Interviewer: The target is a transposase from a Saprospirales bacterium: MKFTITTFIALMLLLTSCNNSQKVQKTEFDILFAEVMKIHDDVMPETNNLYKLKKIAQENIAVLPDTSSMIKELMDIQLFSDKADDAMMDWMANFKIPESDHKSKITYLQNEKIAITDVRGLMLSTIYKGKSLIRKSDKYIKKNKLRDERKTNFVPAF

The starting nanobody, numbered sequentially like the target, is: QVQLVESGGGSVQAGGSLRLSCAASGTYSSILYLGWFRQAPGKEREGVAALITITGSTYYADSVKGRFTVSLDNAKNTVYLQMNSLKPEDTALYYCAAGAWWVRNPLNPNSYSYWGQGTQVTVSA

Where do they meet?

Designer: On a mostly helical surface. Binder CDR1 sits near target D76 and F80, CDR2 runs from target D118 to K129, and CDR3 covers target K83 to N94 and E112 to V119. Every structure and binding effect here is computed by a predictive model, not measured.

Interviewer: What happens with binder swaps I52L and Y59G?

Designer: Both original residues rest against target D118, and Y59 hydrogen-bonds to it. The pair is predicted to impair binding. L52 only grazes D118 and G59 makes no lasting contact, so thinner coverage of that aspartate may be the cost.

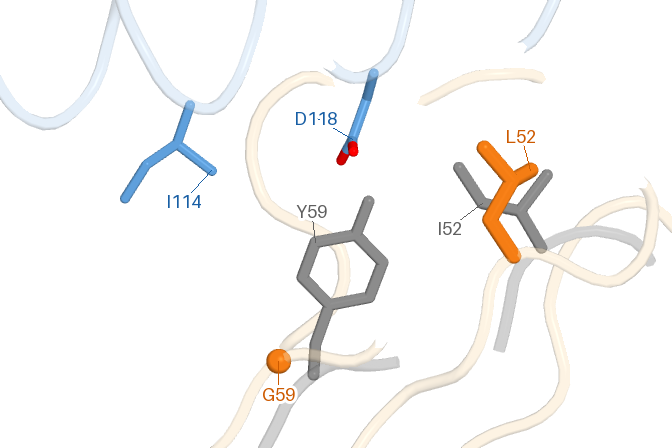
Binder Y59G and I52L near target I114 and D118, with old side chains gray, new ones orange and target residues blue. The close-ups each come from a single predicted structure, whose polar contacts are dashed; a bond that most other predictions lack is treated as absent in the text.

Interviewer: And I52G with R104K?

Designer: Binder I52 touches target D118, while binder R104 lies against W91, N94 and E112, hydrogen-bonding to W91's backbone and salt-bridging E112. Computed binding goes down sharply, and no reliable pose emerges. Lysine keeps the charge but lacks arginine's flat, multiply bonding tip, which may matter, though glycine could also contribute.

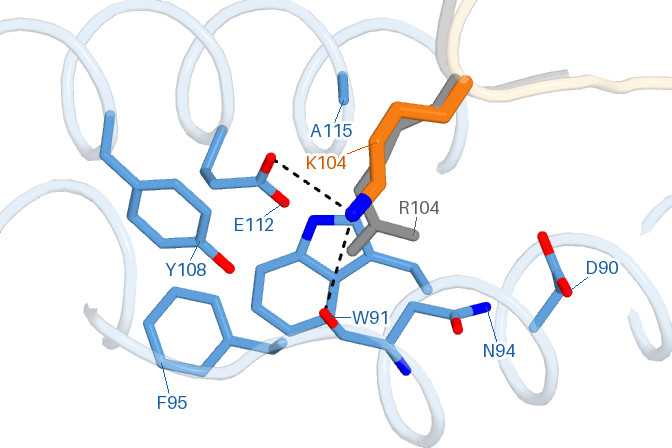
Binder R104K near target W91, N94 and E112.

Interviewer: What about I52V with R104Q?

Designer: The same contacts are at stake, and this variant is predicted to bind far worse. Its placement is too uncertain to read contacts from. Losing the charge facing target E112 is plausibly harmful, but the swaps aren't separated.

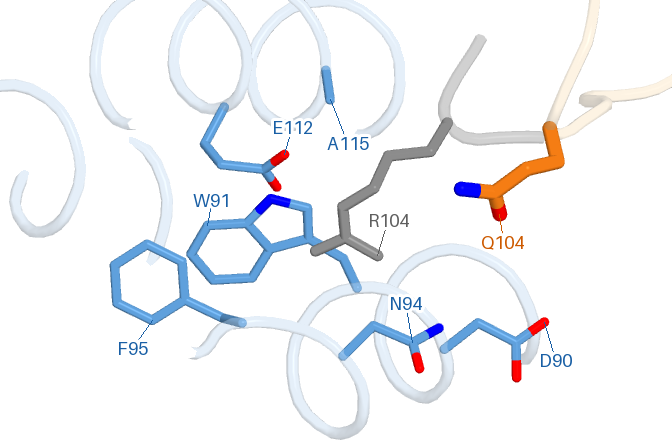
Binder R104Q near target W91, N94 and E112.

Interviewer: What does A100L do?

Designer: Binder A100, in CDR3, hydrogen-bonds through its backbone to target K83. The swap is favored by the calculation and enters the working design. Leucine keeps that bond and adds none, so the contacts don't explain the gain.

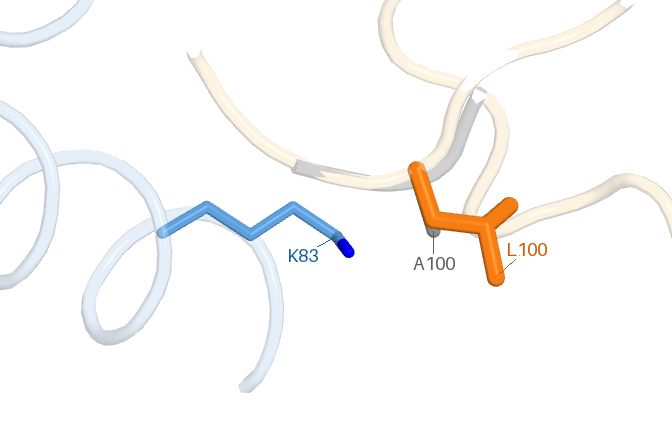
Binder A100L beside target K83.

Interviewer: And next door, W101D?

Designer: Binder W101 leans on target K83 and D86. Predicted binding is about unchanged, and the working design keeps tryptophan. Aspartate forms a salt bridge with K83, which may offset the lost packing.

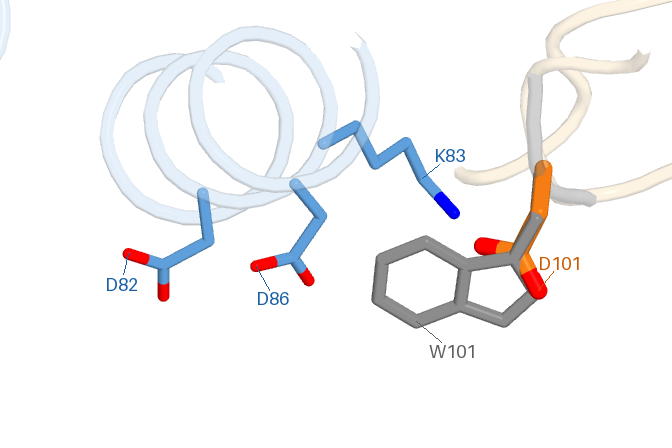
Binder W101D near target D82, K83 and D86.

Interviewer: How about Y59R with R104H?

Designer: Binder Y59 bonds to target D118, and binder R104 spans W91, N94 and E112. The modelled interface deteriorates. R59 gains a salt bridge to D118, but H104 makes only a hydrogen bond to E112. The shorter histidine probably gives up more than the new bridge repays.

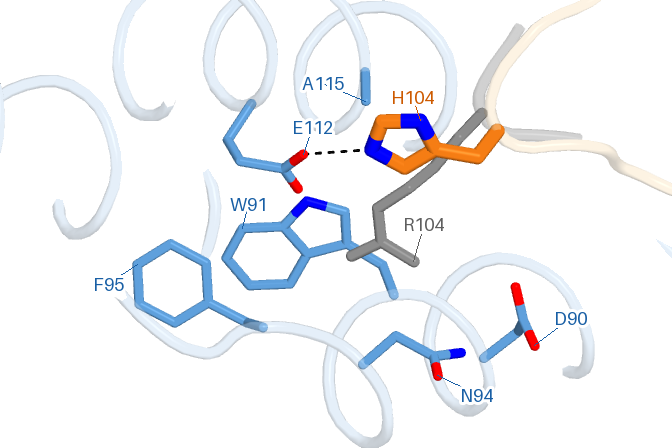
Binder R104H near target W91, N94 and E112.

Interviewer: What does S30E do in CDR1?

Designer: The backbone of binder S30 bonds to target K83. Computed binding stays about level, so the swap isn't kept. Glutamate preserves the bond and reaches target L79, apparently too small an addition to matter here.

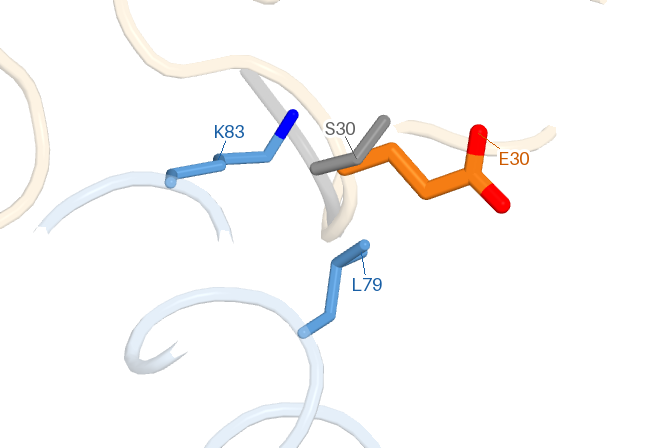
Binder S30E beside target L79 and K83.

Interviewer: And S29F with I54T?

Designer: In the working design, binder S29 hydrogen-bonds to target K72 and D76, while binder I54 nestles among F80, S125, T126 and K129. The pair is strongly disfavored by the calculation. F29 has no stable partner and T54 touches only L122. Losing both polar bonds and nonpolar packing likely outweighs a new bond from binder S57 to target D118.

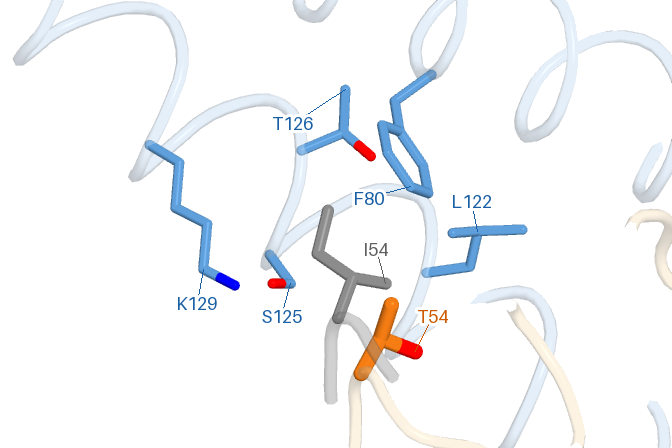
Binder I54T among target F80, L122, S125, T126 and K129.

Interviewer: What if S30E comes with I52N?

Designer: Binder S30 has its backbone bond to target K83, and binder I52 rests on D118. This is predicted to improve binding, and both join the working design. E30 meets target L79, N52 has no persistent contact, and binder I54, T55 and W102 all gain target L122, though some other contacts lapse. Since S30E alone is neutral, I52N makes the difference, at least beside E30, perhaps by letting the loops settle around that leucine.

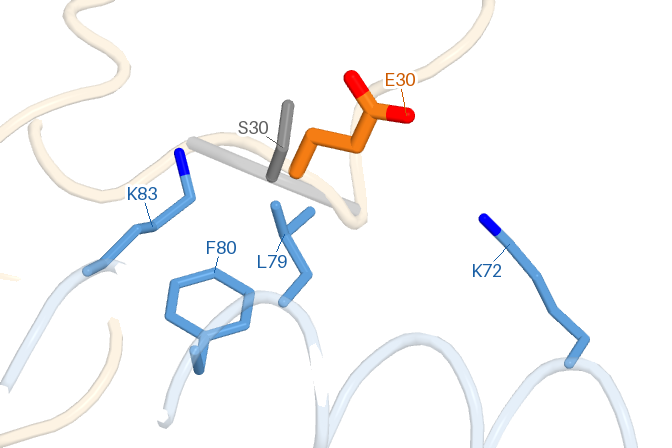
Binder S30E near target K72, L79, F80 and K83.

Interviewer: How does a trial of T55S and S111T go?

Designer: Binder T55 touches target G121 and L122, while binder S111 has no regular partner. The calculation shows little difference, and neither is kept. T111 stays uninvolved. S55 retains G121 and, along with binder Y33 and N52, bonds to target D118. Binder I54 loses its backbone bond to target K129, so gains and losses may cancel.

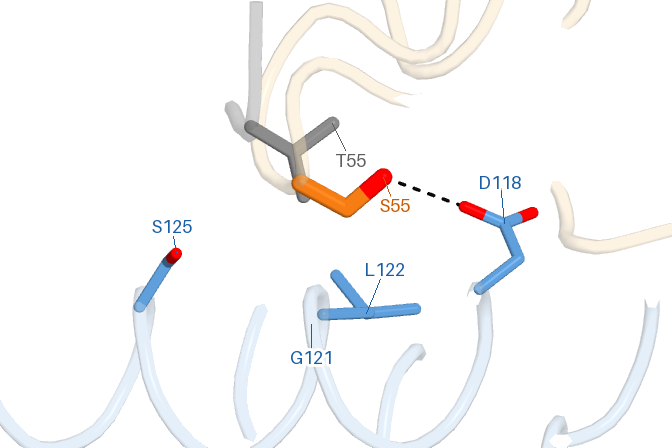
Binder T55S near target D118, G121 and L122.

Interviewer: And I31M with T55I?

Designer: Binder I31 just brushes target F80, and binder T55 sits on G121 and L122. The modelled interface deteriorates greatly. M31 still only brushes F80, while I55 lies against D118 and G121. Binder I54 and W102 both lose contacts, suggesting that a bulkier, nonpolar residue at 55 disturbs the fit, although methionine may share responsibility.

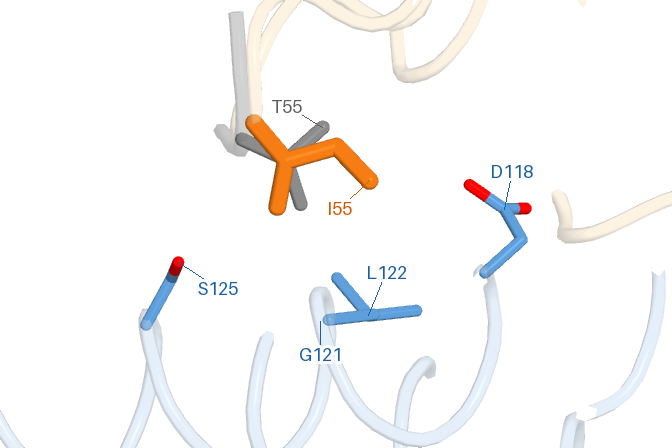
Binder T55I near target D118, G121 and L122.

Interviewer: What about I31R with W102Y?

Designer: Binder I31 skims target F80, whereas binder W102 spreads across A87, D90, W91, A115, V119 and L122. The variant is predicted to bind much worse. Y102 reaches only A87, D118 and V119, R31 finds no steady partner, and the pose shifts, with CDR1 losing contacts to target D76, L79 and F80. The smaller ring probably underfills this patch, though arginine could also drive the shift.

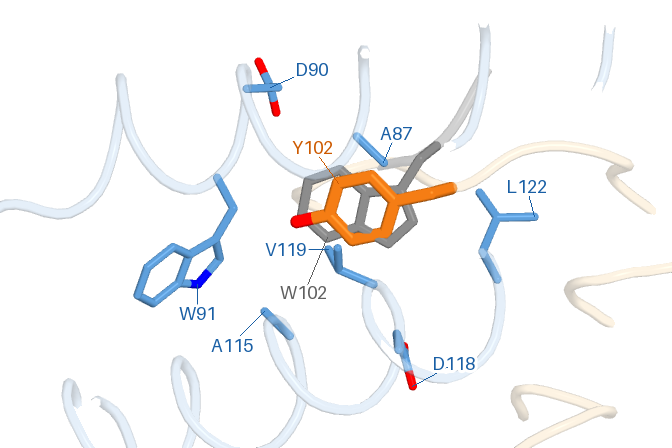
Binder W102Y among target A87, W91, D118 and V119.

Interviewer: And S29T with R104P?

Designer: Binder S29 bonds to target K72 and D76, and binder R104 holds W91, N94 and E112. Computed binding goes down steeply, leaving no trustworthy pose. Proline cannot supply arginine's salt bridge and may distort CDR3, while threonine's part is unknown.

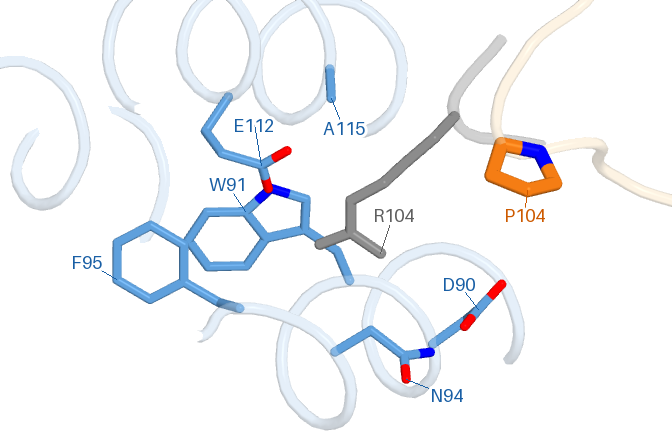
Binder R104P, laid onto the earlier design's pose, near target W91, N94 and E112.

Interviewer: How do I54L and T55S fare?

Designer: Binder I54 touches target F80, L122 and S125, with a backbone bond to K129, and binder T55 touches G121 and L122. The pair is disfavored by the calculation. L54 actually adds packing against T126 and K129, while S55 keeps only G121 and binder S29 loses its bond to target D76. New bonds also reach D118, so the contacts don't clearly explain the decline.

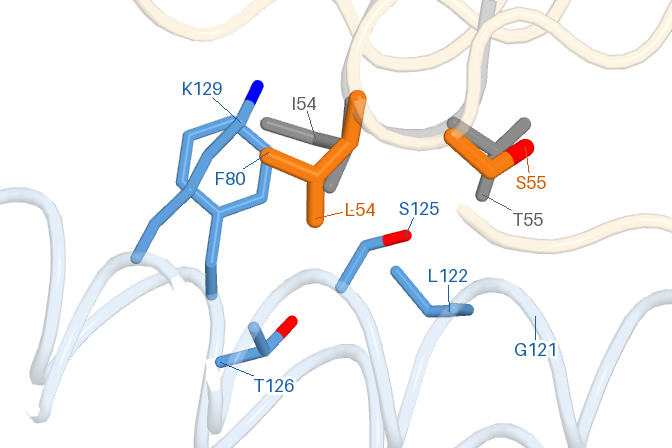
Binder I54L and T55S near target F80, G121, L122 and K129.

Interviewer: And T55S with G99R?

Designer: Binder T55 rests on target G121 and L122, and binder G99 has no consistent contact. The modelled interface improves, so both enter the working design. Binder S55, Y33 and N52 hydrogen-bond to target D118, while R99 makes no steady contact. Those bonds also appear in the neutral trial with S111T, so R99 may help indirectly, perhaps by shaping CDR3, but it is never tried alone.

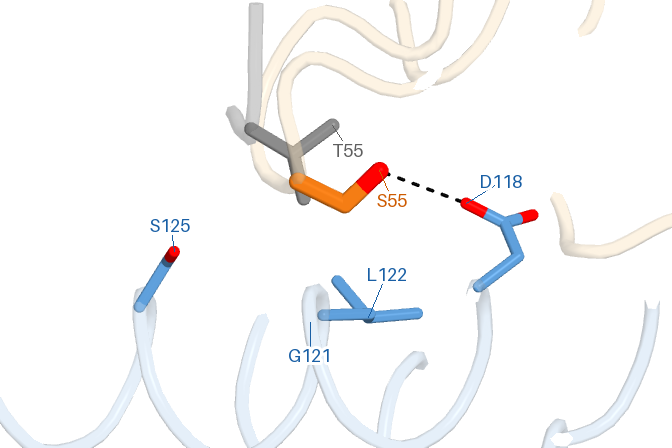
Binder T55S near target D118, G121 and L122.

Interviewer: Which design comes out best overall?

Designer: The one carrying S30E, I52N, T55S, G99R and A100L, predicted to bind far better than the start, with a confidently modelled interface: QVQLVESGGGSVQAGGSLRLSCAASGTYSEILYLGWFRQAPGKEREGVAALNTISGSTYYADSVKGRFTVSLDNAKNTVYLQMNSLKPEDTALYYCAARLWWVRNPLNPNSYSYWGQGTQVTVSA

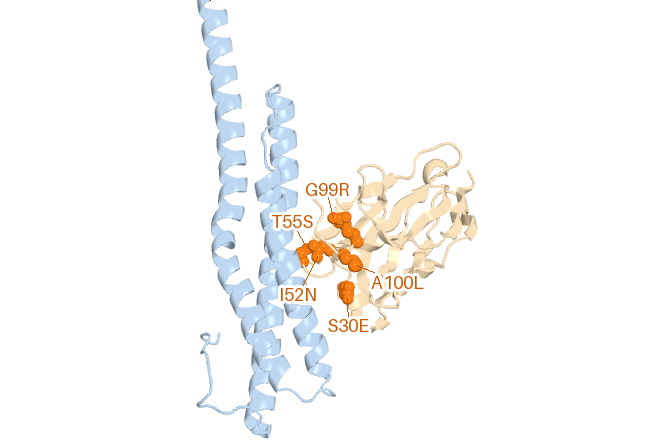
The final complex, with the target pale blue, the binder pale orange and side chains differing from the start as orange spheres.

Interviewer: What does this target want from a binder?

Designer: The predictions favor a broad aromatic, binder W102, over target A87, W91 and V119, and binder R104 reaching target W91 and E112. They favor nonpolar binder L32 and I54 against target F80 and L122, and hydrogen-bond donors around target D118: binder Y33, N52, S55, S57 and Y59. At the edge, they retain the small, polar binder S29 near target K72 and accept E30 against target L79. Binder L100 is favored without added contacts, and position 101 tolerates tryptophan or aspartate.

They disfavor variants that replace binder R104, W102 or I54, strip the side chain from 59, or put nonpolar bulk at 29 or 55. Those warnings all come from paired swaps, so each position's share remains an inference.